# Editing a minibinder against the toxin HicA

The binder covers a surface of the bacterial toxin HicA made of strands, loops and one side of a helix, where basic side chains mingle with histidines and nonpolar residues. Every effect on binding described here is estimated from modelled structures, and none has been tested experimentally.

Target: MDYSPKRLMKVLEENGWELDRIKSSHHIFKHSETGRTVPIPVHGNRDLGKGLFYKILKQTGINREDL

Starting binder, 94 residues: SRARRLSRRRLRRLRRRLRRFLRRAGVRTRRAFRRASPDDIAGIFLDAFKELLDRYSDEELDVATRRVLRRYGVRLPRDVRADPSGIDEFNESQ

Predicted structure:
Amino acid sequence: MDYSPKRLMKVLEENGWELDRIKSSHHIFKHSETGRTVPIPVHGNRDLGKGLFYKILKQTGINREDL
Amino acid sequence: SRARRLSRRRLRRLRRRLRRFLRRAGVRTRRAFRRASPDDIAGIFLDAFKELLDRYSDEELDVATRRVLRRYGVRLPRDVRADPSGIDEFNESQ
Repeated sequence: MDYSPKRLMKVLEENGWELDRIKSSHHIFKHSETGRTVPIPVHGNRDLGKGLFYKILKQTGINREDL
Repeated sequence: SRARRLSRRRLRRLRRRLRRFLRRAGVRTRRAFRRASPDDIAGIFLDAFKELLDRYSDEELDVATRRVLRRYGVRLPRDVRADPSGIDEFNESQ
């Protein structure tokens, strides 16, 4: 599975989240309807850990079965 | 260097805030930390970083997070970032 920040950010954008700001190594996404935020750690081309990837999907309400 | 000339007061405050997130999530002891899933630990730090990223530098967060993890018996390698991503990666390698 592709656990890249790039894939995750694309999935977020498809689900109503947009890049709000970048703080250091974190891309902070904000949901346009709810105003909630989630930070995505980006460290070069490194993948996120599988657990963190799915934790972010859970926190953002995105069903991992739909990936 | 003196930990990059970071304020001892700011670091103590940051460590207290990080520990509070862990305690609120039920992770009060080394035993509780070891029982928690990698997802849960990374998620706790993700929640903490949501509140702390705008107030603290990457260096401050790294130093404080490493100190907090050491209290729970975890010593991250120097080449692993002390943030939610690195914590998750390290826990999965154990």

Each trial edits the running best, initially this binder, and is compared with it.

## Leu53Ala and Ser85Asn

What do these edits in helices 3 and 5 do? They are predicted to be harmful, leaving no reliable pose. The binder's Leu53 rests on target His26 and Pro39 and makes a backbone hydrogen bond with Lys23, while its Ser85 touches target Pro41. Either edit could be responsible.

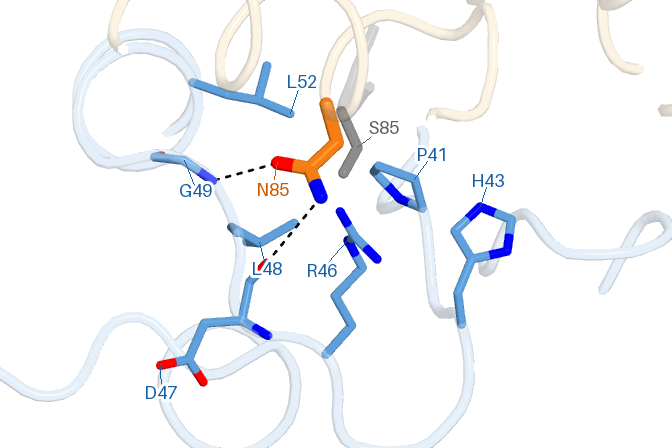
Ser85Asn near target Pro41, His43 and Leu48, with the old side chain gray, the new one orange and target residues blue. In every panel, a dashed line is a polar contact in that particular model; the discussion ignores those that don't recur across predictions.

## Leu53Ser and Glu89Leu

How does this pair fare? It is predicted to be very harmful, and the pose becomes uncertain. Serine offers target His26 and Pro39 little nonpolar surface, and leucine cannot keep Glu89's salt bridge with target Arg46.

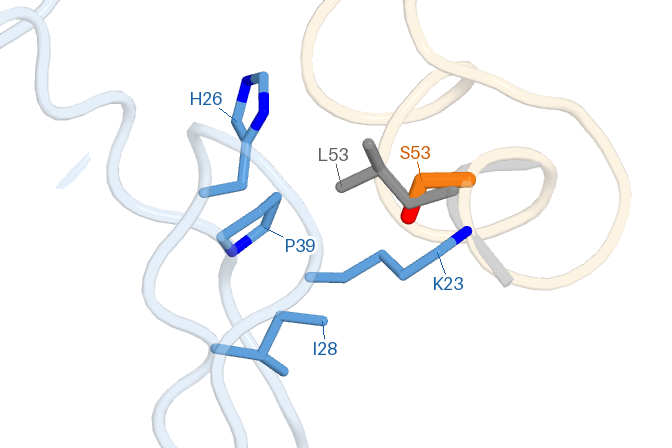
Leu53Ser, overlaid on the earlier pose, near target His26 and Pro39.

## Tyr56His and Asp88Asn

What follows from editing a loop and helix 5? The prediction is severe harm, with no dependable placement. Tyr56 has a backbone hydrogen bond with target Lys23. Asp88 lies against target Gly49, Gly51 and Leu52, bonding to Leu52's backbone. The edits' effects cannot be separated.

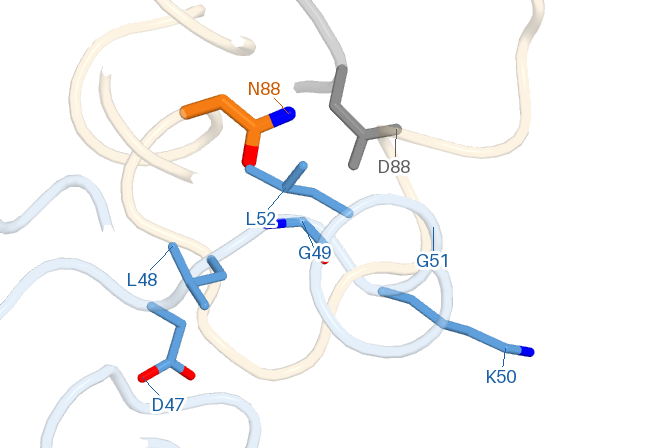
Asp88Asn, overlaid on the earlier pose, near target Gly49, Gly51 and Leu52.

## Leu53Ser and Ser85Phe

What about serine at 53 with phenylalanine at 85? This is expected to be very harmful, and the binder finds no clear position. It may lose packing on target His26 and Pro39, crowd target Pro41, or both.

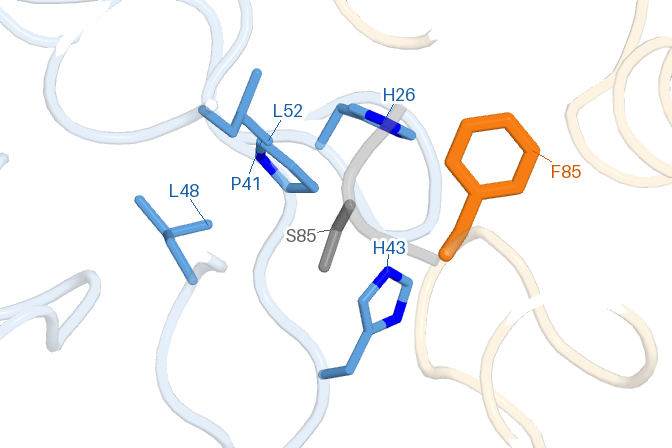
Ser85Phe, overlaid on the earlier pose, near target Pro41 and Leu48.

## Gly43Glu and Leu53Gly

How does helix 3 take these edits? They are predicted to be very harmful, with no trustworthy pose. Gly43 only grazes target Lys55 and Gln59. Glycine at 53 removes a packing side chain and may loosen the helix.

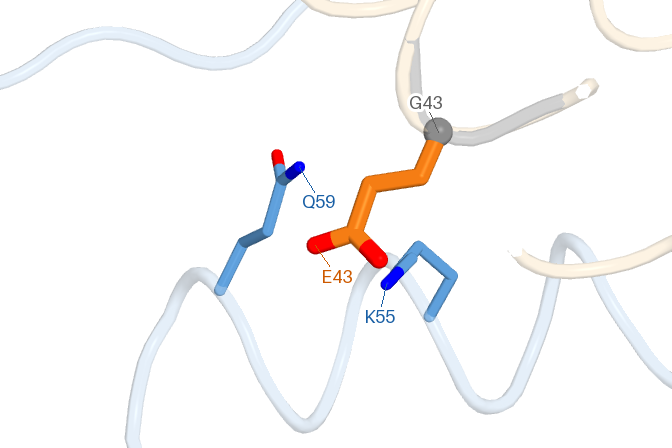
Gly43Glu, overlaid on the earlier pose, near target Lys55 and Gln59.

## Asp58Lys and Arg81Val

What happens when two charged residues change? Substantial harm is predicted, and the docking is unresolved. Asp58, in helix 4, touches target Ser24, and loop residue Arg81 leans on target His43. Lysine near target Lys23 might be repelled, though neither edit is isolated.

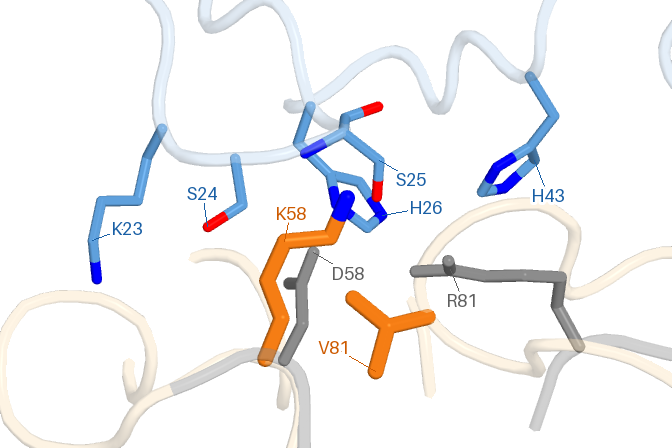
Asp58Lys and Arg81Val, overlaid on the earlier pose, near target Lys23, Ser24 and His43.

## Ser85Asn

What does this edit do alone? It is predicted to be very harmful, enough by itself to unsettle the pose. As asparagine and phenylalanine are both larger than serine, space beside target Pro41 may be tight. The contacts do not explain why pairing it with Leu53Ala is milder.

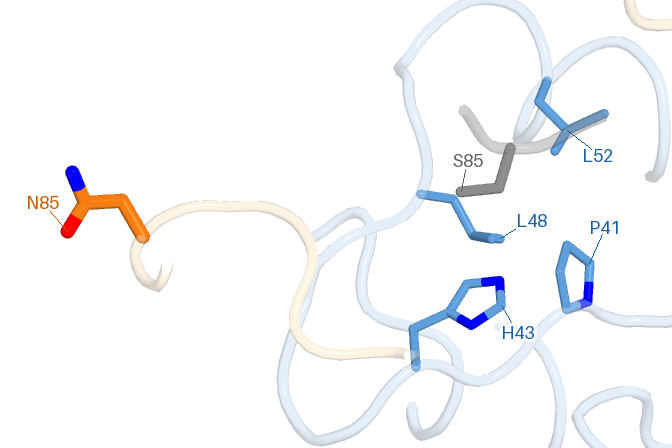
Ser85Asn, overlaid on the earlier pose, near target Pro41 and Leu48.

## Leu53Glu and Asp88Ser

What comes of adding one acid and removing another? The pair is predicted to be very harmful, yielding no credible pose. Glutamate probably suits the packing against target His26 and Pro39 poorly, while serine may alter the fit at target Gly51 and Leu52.

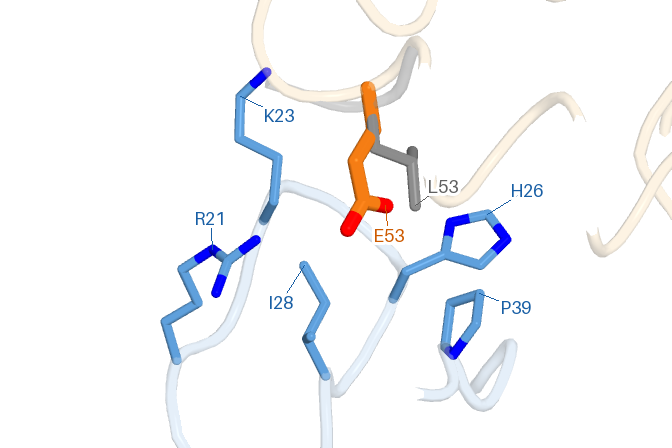
Leu53Glu, overlaid on the earlier pose, near target His26, Ile28 and Pro39.

## Leu53Asn and Arg81His

How do these polar replacements fare? They are expected to be strongly harmful, leaving the placement in doubt. Asparagine approaches leucine's size but lacks its nonpolar surface for target Pro39. Histidine shortens the side chain that meets target His43.

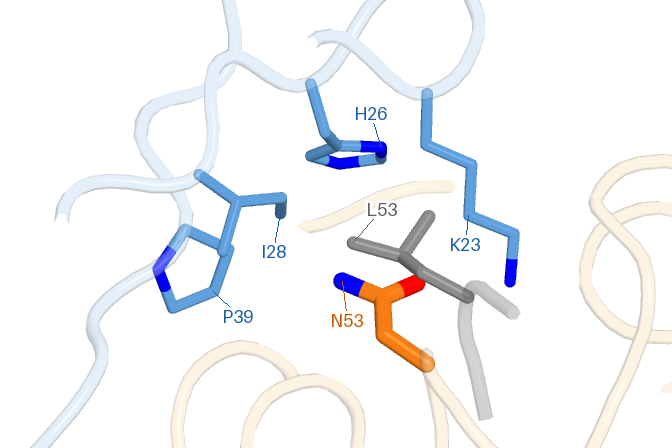
Leu53Asn near target Lys23, His26, Ile28 and Pro39.

## Asp40Asn and Pro84Lys

What is the effect of this pair? Heavy harm is predicted, without a settled pose. Asp40, in helix 3, merely brushes target Lys55, whereas Pro84, in helix 5, sits on target Leu52. A flexible, charged lysine may be a poor substitute on that nonpolar spot.

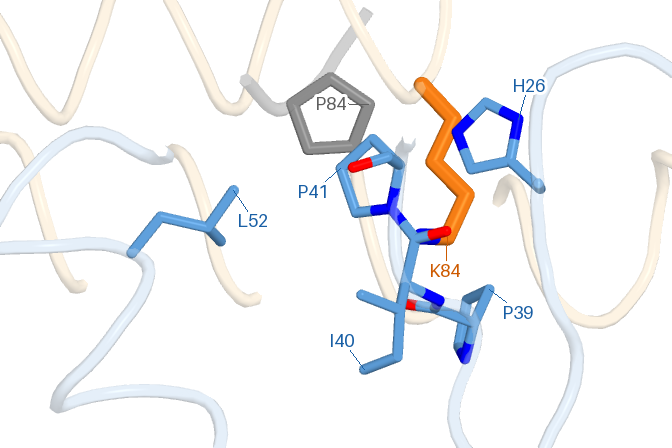
Pro84Lys, overlaid on the earlier pose, near target Pro41 and Leu52.

## Asp88Phe and Glu92Leu

What if two helix 5 acids become nonpolar? That is predicted to be harmful, and the pose is unreliable. Asp88 and Glu92 hydrogen-bond to the backbone of target Leu52 and Gly51, respectively, which neither new side chain can do.

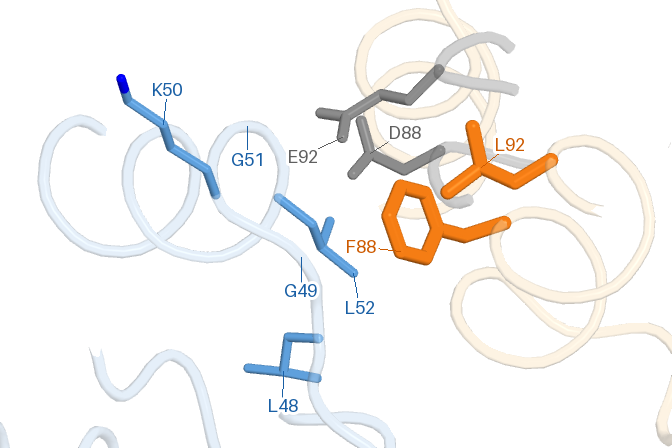
Asp88Phe and Glu92Leu near target Gly49, Gly51 and Leu52.

## Gly43Arg and Glu92Tyr

How do two larger side chains fare? They are predicted to be harmful, with no firm placement. Arginine brings positive charge toward target Lys55, and tyrosine may disturb Glu92's bond to the backbone of target Gly51.

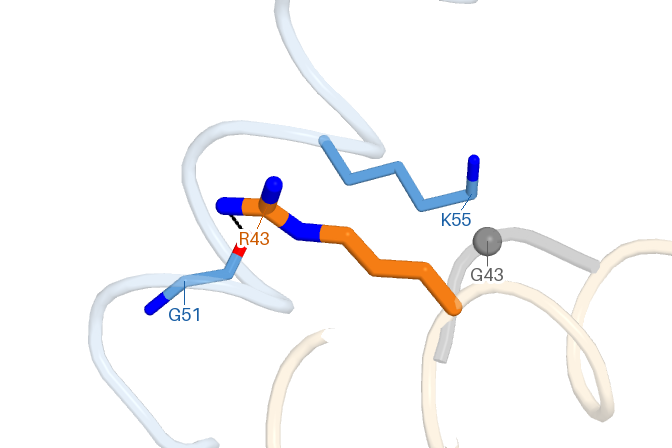
Gly43Arg near target Gly51 and Lys55.

## Glu89Tyr

What does tyrosine do here in helix 5? It is predicted to be harmless, though no improvement, and is not kept. The salt bridge to target Arg46 disappears, tyrosine finds no steady partner, and binder Asp88 leaves target Gly51. The contacts do not explain why this costs so little.

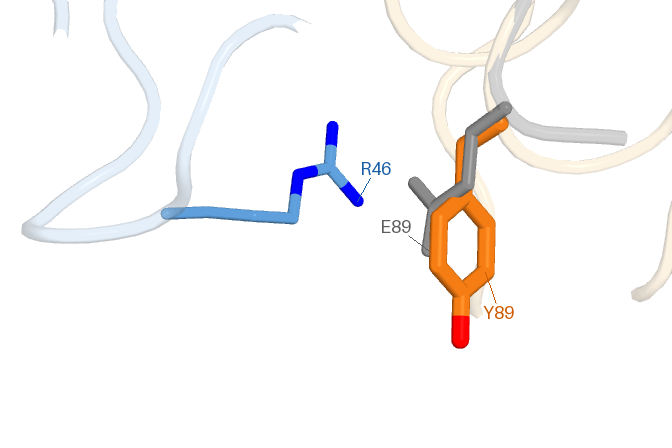
Glu89Tyr near target Arg46.

## Asp88Thr

What about threonine at 88? It is predicted to be helpful and becomes the running best. Threonine keeps the packing on target Gly51 and Leu52, although the Gly49 contact and the bond to Leu52's backbone drop out. Its compact, methyl-bearing shape may suit this shallow patch. Asparagine, serine and phenylalanine appear only in pairs, so the comparison is incomplete.

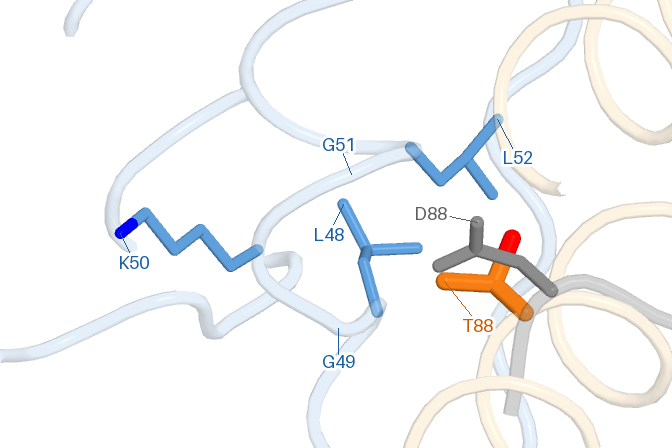
Asp88Thr near target Gly49, Gly51 and Leu52.

## Leu53Val and Arg81Pro

What do valine and proline bring? Together they are predicted to be very helpful, and both carry forward. Where leucine lies on target His26 and Pro39, valine meets Lys23, His26 and Ile28. Binder Asp54 gains a backbone hydrogen bond with target Lys23. Proline gives up arginine's hydrogen bond to target His43 but nestles against both His43 and Arg46. A closer fit and a stiffer loop are plausible reasons, with neither edit isolated.

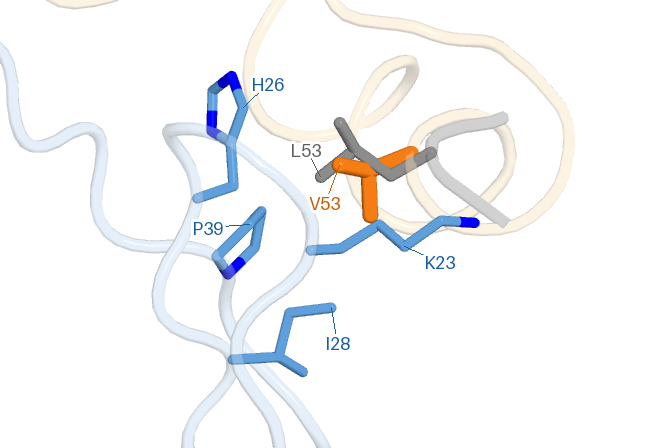
Leu53Val near target Lys23, His26, Ile28 and Pro39.

## Val53Trp and Asp83Phe

How do two aromatic replacements fare? The computed effect is very harmful, with no convincing pose. Tryptophan may overfill valine's space by target Lys23, His26 and Ile28. Phenylalanine cannot supply the hydrogen bond from loop residue Asp83 to target His43.

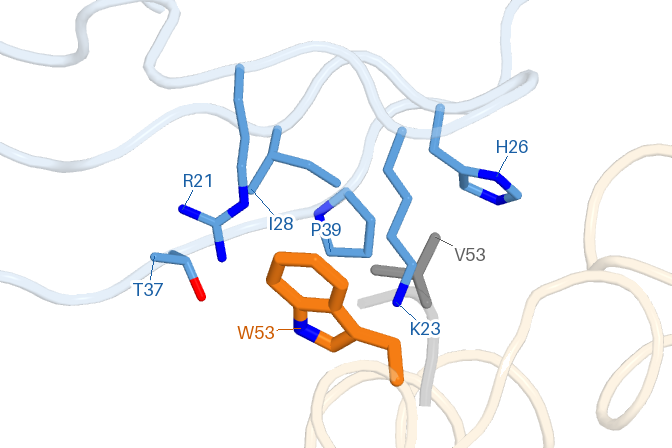
Val53Trp, overlaid on the earlier pose, near target Lys23, His26 and Ile28.

## Ala32Glu and Lys50Thr

What do these edits in helices 2 and 3 do? They are predicted to be helpful, and both join the running best. Binder position 32 has no steady target contact before or after. Threonine stays on target Pro39 and loses lysine's hydrogen bond to Gln59, but removes a positive charge beside Arg36. Binder Leu46 also gains contact with target Ile56. Reduced repulsion is a likely reason, though Glu32 may contribute.

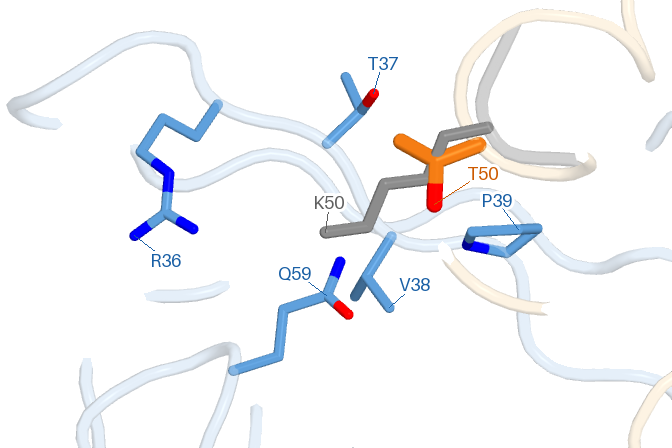
Lys50Thr near target Arg36, Pro39 and Gln59.

## Leu46Met and Arg55Gln

What follows from this helix 3 pair? It is predicted to be harmful. Methionine keeps leucine's contacts with target Pro39, Leu52 and Ile56 but misses Gln59, and glutamine drops Arg55's faint contact with target Lys23. Binder Asp39 gains target Gly51, yet binder Asp54, Ser85 and Thr88 lose their links to target Lys23, Leu48 and Gly49, respectively. The binder may have shifted slightly.

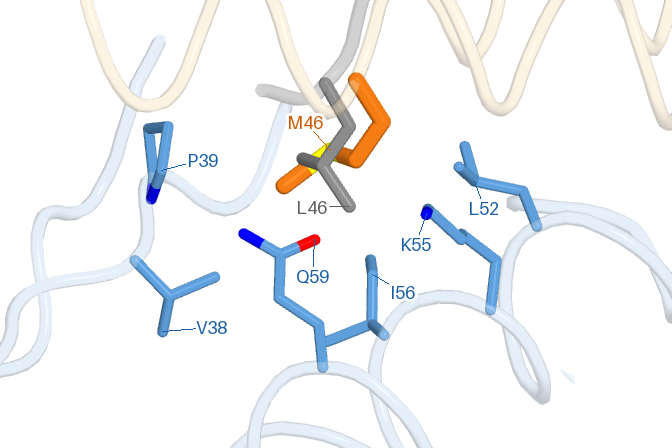
Leu46Met near target Pro39, Leu52, Ile56 and Gln59.

## Glu89Gln

What does swapping this acid for its amide do? Harm is predicted. The salt bridge to target Arg46 gives way to hydrogen bonds with Arg46 and the backbone of Asp47. Binder Asp39 gains target Gly51, while binder Leu46, Ser85 and Thr88 lose target Leu52, Leu48 and Gly49, respectively. Since tyrosine is tolerated in an earlier design, this lost packing may matter more than the lost charge.

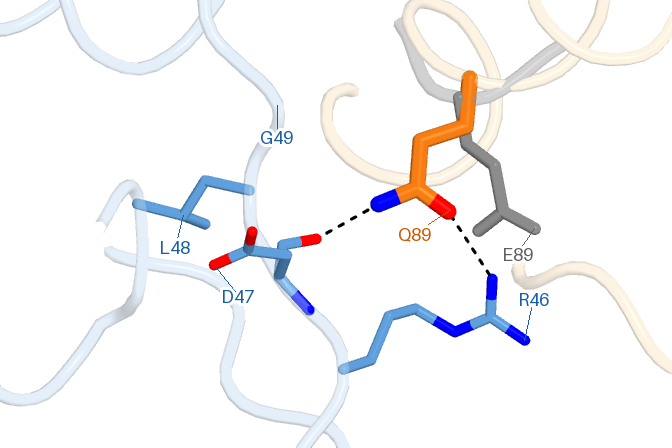
Glu89Gln near target Arg46 and Asp47.

## The overall best

The best design carries Ala32Glu, Lys50Thr, Leu53Val, Arg81Pro and Asp88Thr. It is predicted to be far better than the start, with a confidently modelled interface.

Final binder: SRARRLSRRRLRRLRRRLRRFLRRAGVRTRREFRRASPDDIAGIFLDAFTELVDRYSDEELDVATRRVLRRYGVRLPRDVPADPSGITEFNESQ

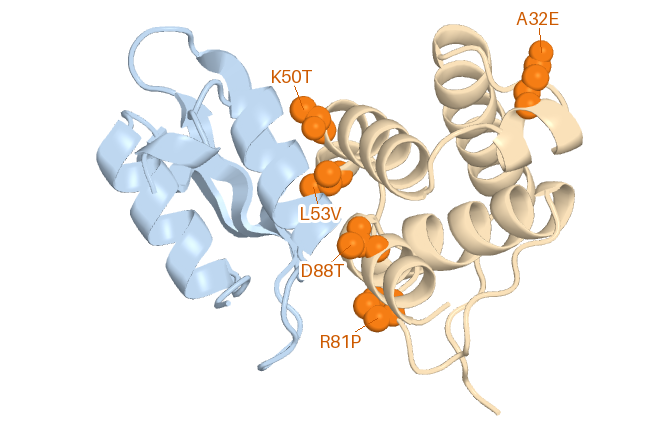
The final complex, with the target pale blue, the binder pale orange and side chains that differ from the start as orange spheres.

## What HicA wants from a binder

On helix 3, the predictions favor modestly sized packing residues: Leu46 on target Pro39, Leu52 and Ile56, Thr50 on Pro39, and Val53 among His26, Ile28 and Pro39. Binder Phe49 also covers target His26. Beyond the helix, the favored design sets Pro81 against target His43 and Arg46, Pro84 on Leu52, a small Ser85 by Pro41 and Leu48, and Thr88 over Gly49, Gly51 and Leu52.

Acids supply polar links around this packing: binder Asp54 to target Arg21, Asp58 to Ser24 and Ser25, Asp83 to His43, Glu89 to Arg46, and Glu92 to the backbone of Lys50 and Gly51. The Glu89 salt bridge appears dispensable in at least one setting.

The predictions most directly disfavor asparagine at binder position 85 and glutamine at 89. Paired edits suggest also avoiding tiny, polar or very bulky side chains at 53, nonpolar or aromatic replacements at 83 and 92, and positive charge close to the target's basic residues.